Notebook: nanobody variants against an ACB domain-containing protein

Target, an ACB domain-containing protein from Ochrophyta (possibly one domain of it): MGDLEANFQAAVERAREWDHPNLTNDHKLALYSLYKQATAGDITTKRPGMFDLAGKAKWDAWKALEGLDQEEAKAKYIEELESQIETLSS
Starting binder, a nanobody (VHH): QVQLQESGGGLVQAGGSLRLSCAASERTRSIRSMGWFRQGPGKEREFAAAIVLNLGITYYADSVKGRFTISRDNDKNTVYLQMNSLKPDDTAVYYCAAALKLYFSPEKIIASINYWGQGTQVTVSS

Here is the predicted structure of the unmutated complex.
């Protein structure tokens, strides 16, 4: 496993325990979208229907990363987690 | 605190191109978005473009969409505004802006600007 892959998997594990009173839905969507782009690539599903507001938000966040290379998404996931910890812990 | 320094303004003929740069005074992950606003003569400051720095997501005002491109330098907290097909109505002082909070919408980014640059003049002659 290359260094990027190992670091990505470590960040994913750390993110499962990451919590803070000031975490917002935007923080969660940022990690979610990068995780999906990193592991599955571009979104291929249809946007959810009118009564699934949470599903639409997740879909929109992932769609916004369309075209981002999967390996680059792994690097960005690591950086995003570090940024959330840094900015919220200050 | 964070200081923003714009460069690249000037005089250009209509139809021409210009590239603005904005550098933040320090490297920090605490800046979550950067963007450009502009204020034309006798007008209020208006949003032009923004980028969510880590994720790379971009937003544009309708008046510049398709003509302006915001991008970032991967190695620095520096953003660029490539302005093509310039019109006299693009004449304005262009301000770099930075937000410390993460948002996925241009409305929230616009409402949450923490730092402003001093501005750089762009003049588009006919």
């Amino acid at each position: 496993m290359g260094d990027l892959e190992a670091n990505f998997q470590a960040a994913v594990e750390r993110a499962r325990e990451w919590d803070h009173p000031n975490l917002t839905n935007d923080h969660k969507l940022a990690l979610y979208s990068l995780y999906k782009q990193a592991t599955a690539g571009d979104i291929t599903t249809k946007r959810p229907g009118m009564f699934d507001l949470a599903g639409k938000a997740k879909w929109d966040a992932w769609k916004a990363l369309e075209g981002l290379d999967q390996e680059e998404a792994k690097a960005k996931y690591i950086e995003e987690l570090e940024s959330q910890i840094e900015t919220l812990s200050s | 605190q964070v200081q923003l320094q714009e460069s690249g303004g000037g005089l250009v003929q209509a139809g021409g191109s210009l590239r603005l740069s904005c550098a933040a005074s320090e490297r920090t992950r605490s800046i979550r978005s950067m963007g450009w606003f502009r204020q034309g003569p006798g007008k209020e400051r208006e949003f032009a473009a923004a980028i969510v720095l880590n994720l790379g997501i971009t937003y544009y005002a309708d008046s510049v969409k398709g003509r302006f491109t915001i991008s970032r330098d991967n190695d620095k907290n520096t953003v660029y505004l490539q302005m093509n097909s310039l019109k006299p109505d693009d004449t304005a002082v262009y301000y770099c802006a930075a937000a410390l909070k993460l948002y996925f919408s241009p409305e929230k980014i616009i409402a949450s600007i923490n730092y402003w640059g001093q501005g750089t003049q762009v003049t588009v002659s006919s």

Residues are numbered sequentially along each chain as shown. Both the structures and the binding outcomes below are computed from modelled complexes of target and binder; none is measured.

The site on the target is helical. It offers a nonpolar patch (L29, A30, L34, A61, A64, L65), a strongly acidic stretch (E79, E80, E82, E86) with K76 beside it, and the pair D26 and H27 at another edge. In the starting model, the binder's CDR1 sets R29 against E82 and S83 and R32 against E80, both arginines forming salt bridges with the glutamates. In CDR2, N54 bonds to K76 and E80, while L55 and I57 cover the nonpolar patch. In CDR3, L102 lies on H27 and F104 sits among L29, A30 and A61. This design is the first parent.

Y103F and F104Q, both in CDR3, are made together. With these replacements in place, the binder is predicted to underperform the parent by a wide margin. In the parent, the binder's Y103 makes only slight contact with target D26, while F104 rests on L29, A30 and A61. In the variant, neither new side chain has a reliable modelled position. Glutamine is polar and probably suits that nonpolar patch poorly, but the pair does not separate the two effects. The parent stays.

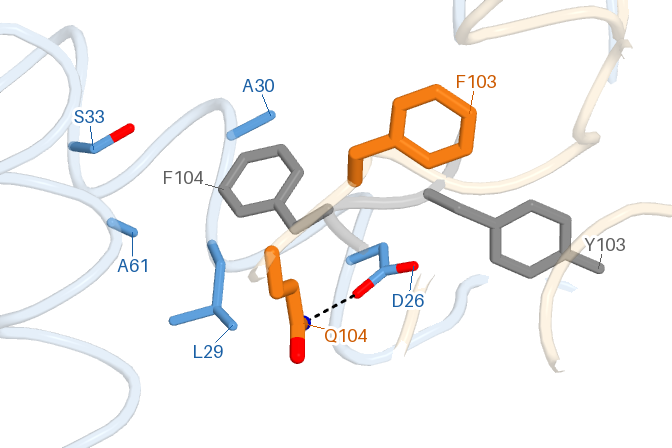
Close-up of Y103F and F104Q, with the old side chains gray, the new ones orange and target residues D26, L29, A30, S33 and A61 blue. Dashes in these pictures mark polar contacts in a single prediction; the description keeps to bonds found in a majority of the models.

F104W keeps an aromatic ring at the CDR3 position but enlarges it. Curator note — with F104W in place, the binder plausibly binds the target far worse, according to the model. Phenylalanine's contacts with target L29, A30 and A61 are not replaced by any the model can place with assurance. Tryptophan is nonpolar enough for the patch, so its extra bulk is the likelier problem. The parent is unchanged.

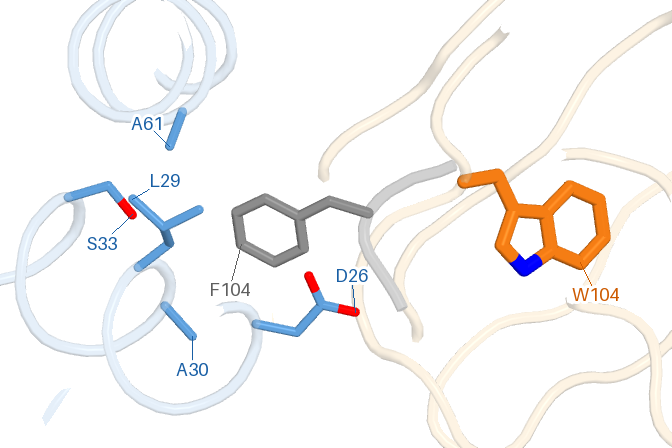
Close-up of F104W beside target residues D26, L29, A30, S33 and A61.

F104Y changes the same binder residue by adding just a hydroxyl group to the ring. Variant F104Y on the binder; predicted affinity strongly decreased relative to the parent. The phenylalanine lies on L29, A30 and A61 of the target; the tyrosine has no dependable placement there. The added polarity may be unwelcome against leucine and alanine side chains, though the model does not show this directly. F104 remains in the parent.

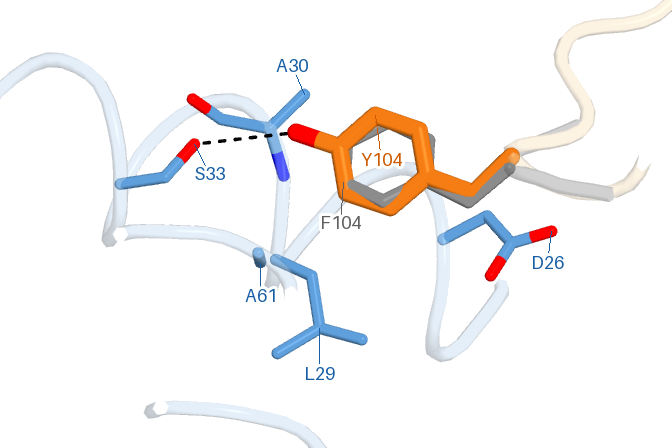
Close-up of F104Y, with target residues D26, L29, A30, S33 and A61 drawn.

F104E puts a negative charge where the binder has its phenylalanine. With F104E in place, the binder is expected to fall far short of the parent. The old ring's contacts with target L29, A30 and A61 give way to a glutamate whose position cannot be trusted. A charged side chain gains little from a nonpolar surface, which plausibly accounts for the loss. The replacement is dropped.

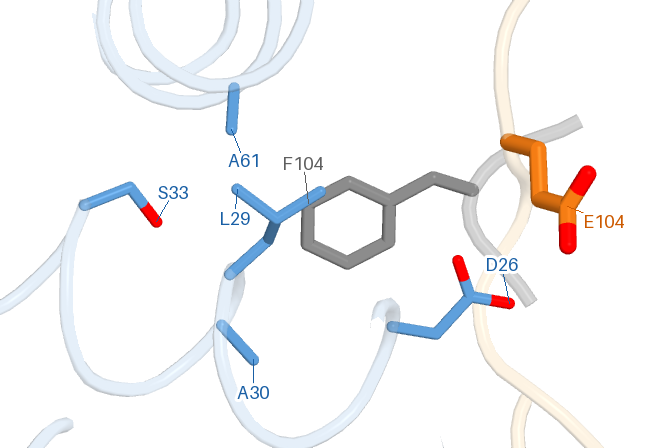
Close-up of F104E near target residues D26, L29, A30, S33 and A61.

N54R moves to CDR2 and exchanges a neutral polar side chain for a long, positive one. Curator note — with N54R in place, the binder plausibly binds the target much worse, as modelled. N54 is well connected in the parent: its backbone and its side chain both hydrogen-bond to target K76, and it also bonds to E80 and lies against E79 and E80. No trustworthy arrangement is modelled for the arginine. Its charge would be repelled by K76 but attracted by the glutamates, so charge alone gives no clear reason. N54 is kept.

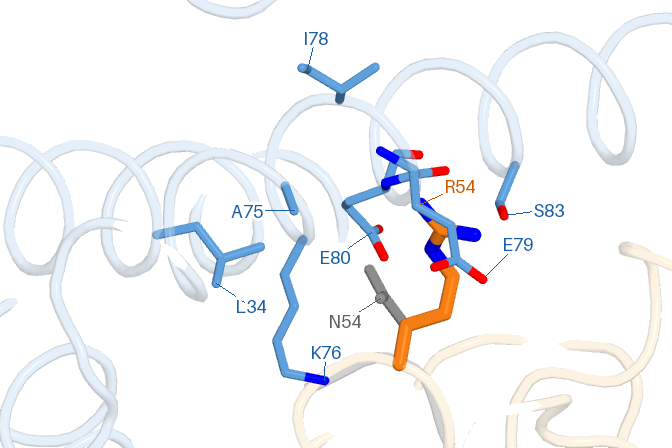
Close-up of N54R, the variant laid onto the earlier design's pose, with target residues L34, A75, K76, I78, E79, E80 and S83.

N54G takes the side chain away from the same CDR2 position. Variant N54G on the binder; predicted affinity greatly decreased relative to the parent. Asparagine bonds to target K76 and E80 and covers part of E79 and E80, whereas the model gives no secure placement for the glycine. Without a side chain, glycine cannot supply the side-chain bonding or most of the packing, a probable reason for the drop. The parent again stands.

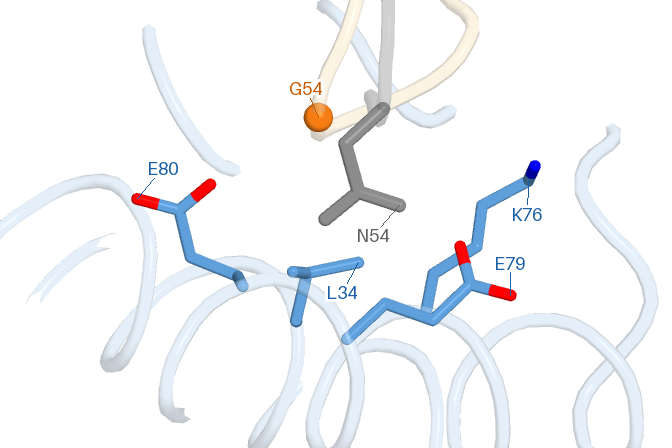
Close-up of N54G beside target residues L34, K76, E79 and E80.

Y103I replaces a polar aromatic residue in CDR3 with a purely hydrocarbon one. With Y103I in place, the binder is predicted to do far worse than the parent. Y103 only grazes target D26, and I103 holds no lasting contact with the target at all. Nearby, the binder's L102 also loses its contact with H27. Isoleucine has nothing polar to offer near an aspartate, but so slight an original contact hardly explains so large a loss. Y103 is retained.

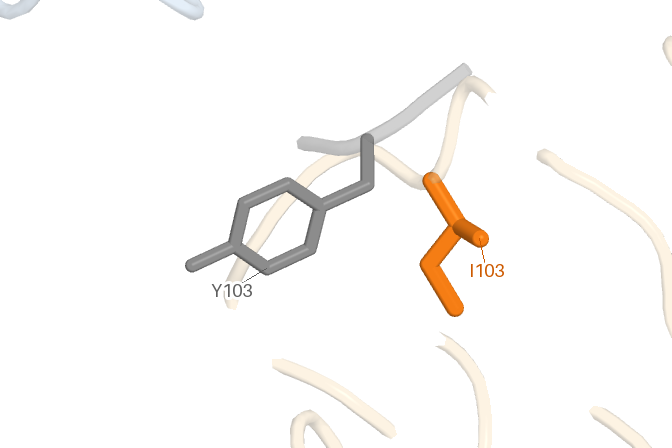
Close-up of Y103I, the old binder laid onto the new pose, with no target residue close enough to be drawn.

N54I tests a nonpolar, branched side chain in CDR2. Curator note — with N54I in place, the binder plausibly binds the target worse, by the model's estimate. Asparagine's hydrogen bonds to target K76 and E80 disappear, along with its contact with E79; the isoleucine rests only on E80. Elsewhere, L55 leaves A30 and F104 leaves A61, though the backbone of F104 gains a hydrogen bond to D26. The lost polar bonding, which isoleucine's side chain cannot replace, probably outweighs that gain. N54 stays in the parent.

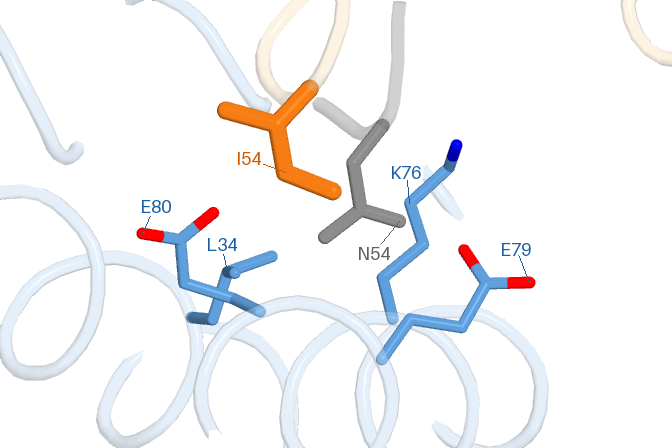
Close-up of N54I with target residues L34, K76, E79 and E80 drawn.

T28K adds a positive charge in CDR1. Variant T28K on the binder; predicted affinity about matched to the parent. Neither the threonine nor the lysine keeps a stable contact with the target. The site is acidic, but a charge that finds no settled partner would be expected to contribute little. The replacement is not carried forward.

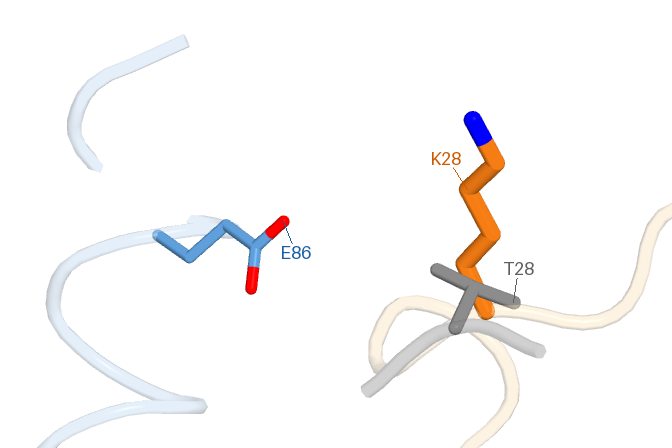
Close-up of T28K, with target residue E86 drawn.

I57T and F104W are combined, one in CDR2 and one in CDR3. With both in place, the binder is predicted to underperform the parent badly. I57 covers target A64 and L65, and F104 covers L29, A30 and A61; neither replacement can be placed with any certainty. Threonine is more polar than isoleucine and may suit A64 and L65 less well, but F104W alone already gives a large predicted loss, so the share due to I57T is unknown. Neither is kept.

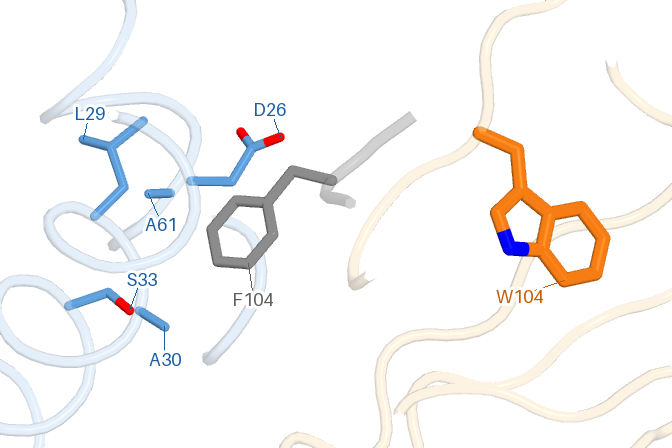
Close-up of F104W from this pair, the variant laid onto the earlier design's pose, with target residues D26, L29, A30, S33 and A61.

V52I lengthens a nonpolar CDR2 side chain by one carbon. Curator note — with V52I in place, the binder plausibly binds the target better, in the model's view. Neither the valine nor the isoleucine has a steady contact with the target, so the contacts do not explain the gain. An indirect effect within the binder is possible, but nothing here demonstrates it. V52I is carried forward, and the parent now has I52.

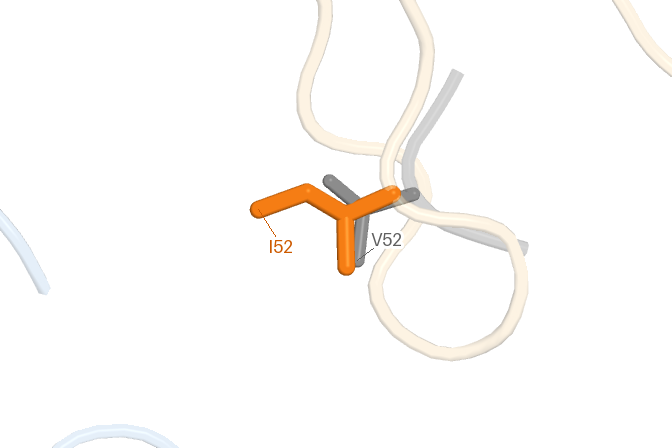
Close-up of V52I, with no target residue close enough to be drawn.

Y103P and F104L are made together on the I52 parent. Variant Y103P with F104L on the binder; predicted affinity sharply decreased relative to the parent. Here Y103 still meets D26 only lightly, and F104 lies against target D26, L29, A30 and A61. Neither P103 nor L104 settles into a believable position. Proline is rigid and may disturb the loop, whereas leucine is at least nonpolar like the residue it replaces; the pair cannot show which matters. The I52 parent continues without them.

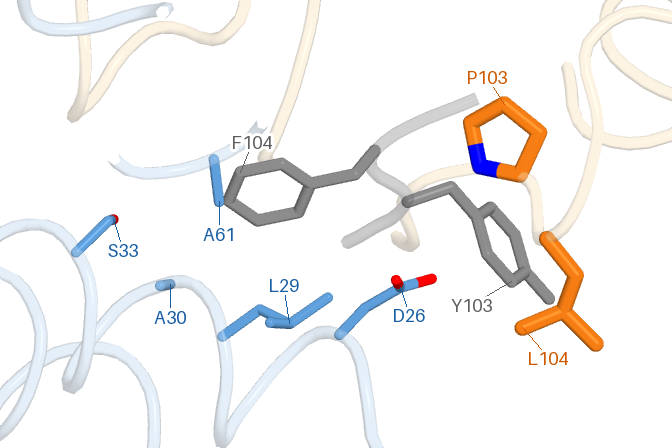
Close-up of Y103P and F104L, the variant laid onto the earlier design's pose, with target residues D26, L29, A30, S33 and A61.

L55I rearranges the branching of a nonpolar CDR2 side chain without changing its size. With L55I in place, the binder is expected to underperform the parent. Leucine covers target A30, L34 and L65; isoleucine keeps A30 but exchanges both leucines for the acidic E80. The backbone of F104 gains a hydrogen bond to D26, which evidently does not compensate in the prediction. Giving up nonpolar neighbors for a charged one is a reasonable explanation. L55 is kept.

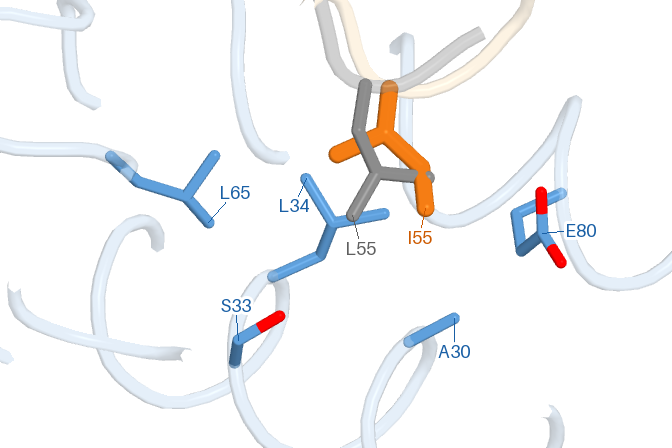
Close-up of L55I beside target residues A30, S33, L34, L65 and E80.

N54I and Y103S are introduced together on the I52 parent. Curator note — with N54I and Y103S in place, the binder plausibly binds the target better, as computed. I54 loses asparagine's side-chain bond to K76 and its bond to E80, but its backbone still bonds to K76 and its side chain lies on K76, E79 and E80. S103, like Y103, scarcely reaches D26. Around them, the F104 backbone gains a hydrogen bond to D26, and the binder's K108 forms a salt bridge with the same aspartate. That pairing of opposite charges may help. N54I alone was predicted worse, but without I52, so credit cannot be divided. Both replacements are carried forward.

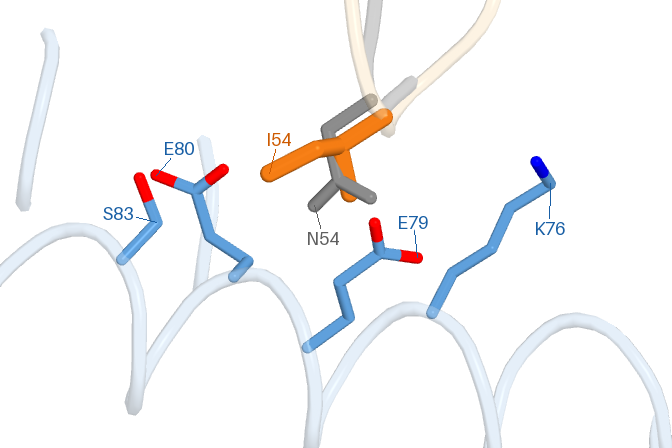
Close-up of N54I from this pair, with target residues K76, E79, E80 and S83 drawn.

I54A trims the new CDR2 side chain to a single methyl group. Variant I54A on the binder; predicted affinity heavily decreased relative to the parent. I54 bonds to target K76 through its backbone and covers K76, E79 and E80, while A54 has no modelled position worth relying on. Alanine is nonpolar too, so the loss of size, and with it of covered surface, is the likely cause. I54 stays.

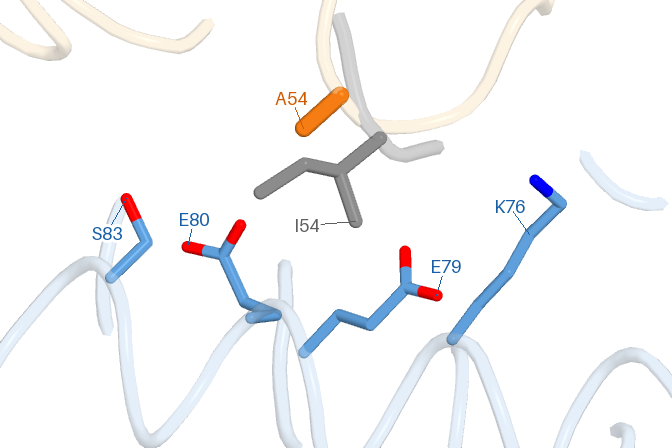
Close-up of I54A near target residues K76, E79, E80 and S83.

F104L returns to the CDR3 position, this time as a single replacement beside S103. With F104L in place, the binder is predicted to outperform the parent. Leucine keeps the backbone hydrogen bond to target D26 and the contacts with D26, L29 and A30, but gives up A61; the binder's L102 also loses a contact with D26. Leucine's nonpolar character still suits the patch, yet fewer contacts do not explain an improvement. L104 joins I52, I54 and S103 in the parent.

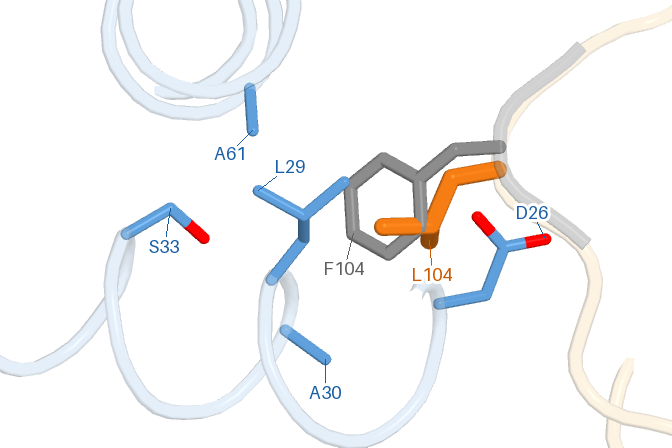
Close-up of F104L with target residues D26, L29, A30, S33 and A61.

R29H exchanges a fully charged CDR1 side chain for a smaller one that is at most partly charged. Curator note — with R29H in place, the binder plausibly binds the target about the same, on the computed evidence. In this parent, R29 lies against target E86 and forms a salt bridge with it; H29 keeps a hydrogen bond to E86. That surviving polar link may be enough to hold the prediction level. The arginine is retained.

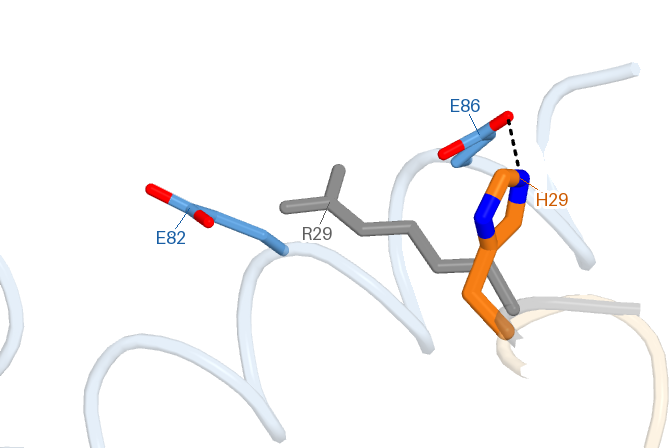
Close-up of R29H beside target residues E82 and E86.

S103H puts a larger, still polar side chain in CDR3. Variant S103H on the binder; predicted affinity roughly matched to the parent. Serine and histidine alike make only marginal contact with target D26, so little at the interface changes, which fits the level result. S103 remains.

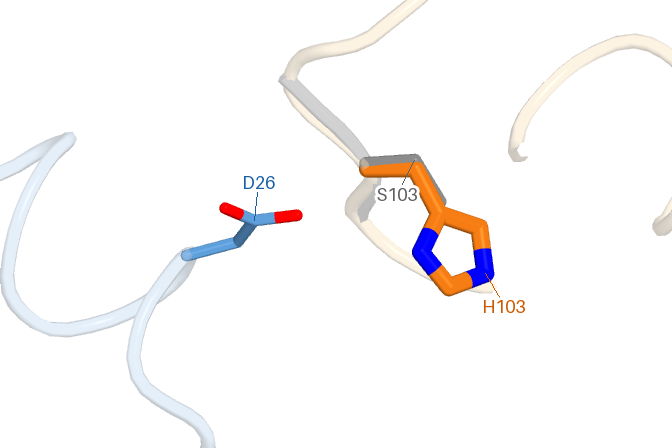
Close-up of S103H, with target residue D26 drawn.

The best design is therefore the parent carrying V52I, N54I, Y103S and F104L, and it is predicted to be far better than the starting binder.

Best design: QVQLQESGGGLVQAGGSLRLSCAASERTRSIRSMGWFRQGPGKEREFAAAIILILGITYYADSVKGRFTISRDNDKNTVYLQMNSLKPDDTAVYYCAAALKLSLSPEKIIASINYWGQGTQVTVSS

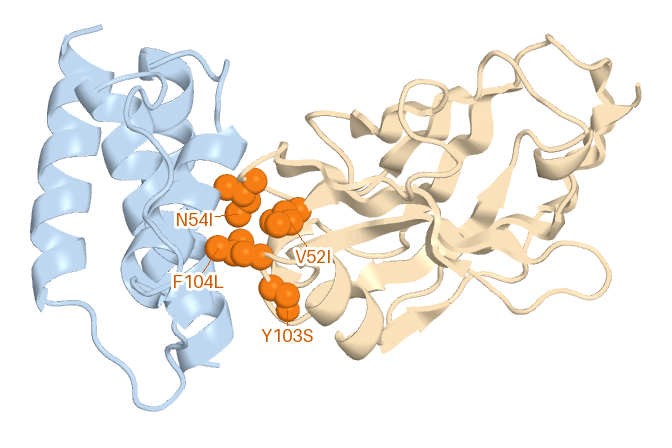
The whole final complex, with the target pale blue, the binder pale orange and the side chains that differ from the start shown as orange spheres.

What this target wants, as far as the predictions go, is a nonpolar center edged with matching charge. L55 and I57 cover the patch around A30, L34, A64 and L65. The predictions favor leucine over isoleucine at 55; I57 was changed only alongside a damaging partner, so keeping it is prudent rather than proven. Position 104 favors a nonpolar side chain, with leucine best beside I52, I54 and S103. Tryptophan, tyrosine and glutamate there are predicted to be costly, as is glutamine in its one pairing. Leucine also failed beside P103, so its neighbors may matter.

Position 54 needs a side chain that covers K76, E79 and E80. Isoleucine is favored in the final setting, though not in the starting one; glycine, alanine and arginine are best avoided. Position 103 touches little, and serine or histidine serves about equally well in the final setting, while isoleucine was poor in the starting one. At the charged edges, R32 pairs with E80 and K108 with D26, while position 29 needs a partner for E86, either arginine or histidine. R32, K108 and L102, which lies on H27, were never varied, so their value is inferred from contacts alone. I52 is favored without any visible contact to explain it, a reminder that the interface does not account for every predicted gain.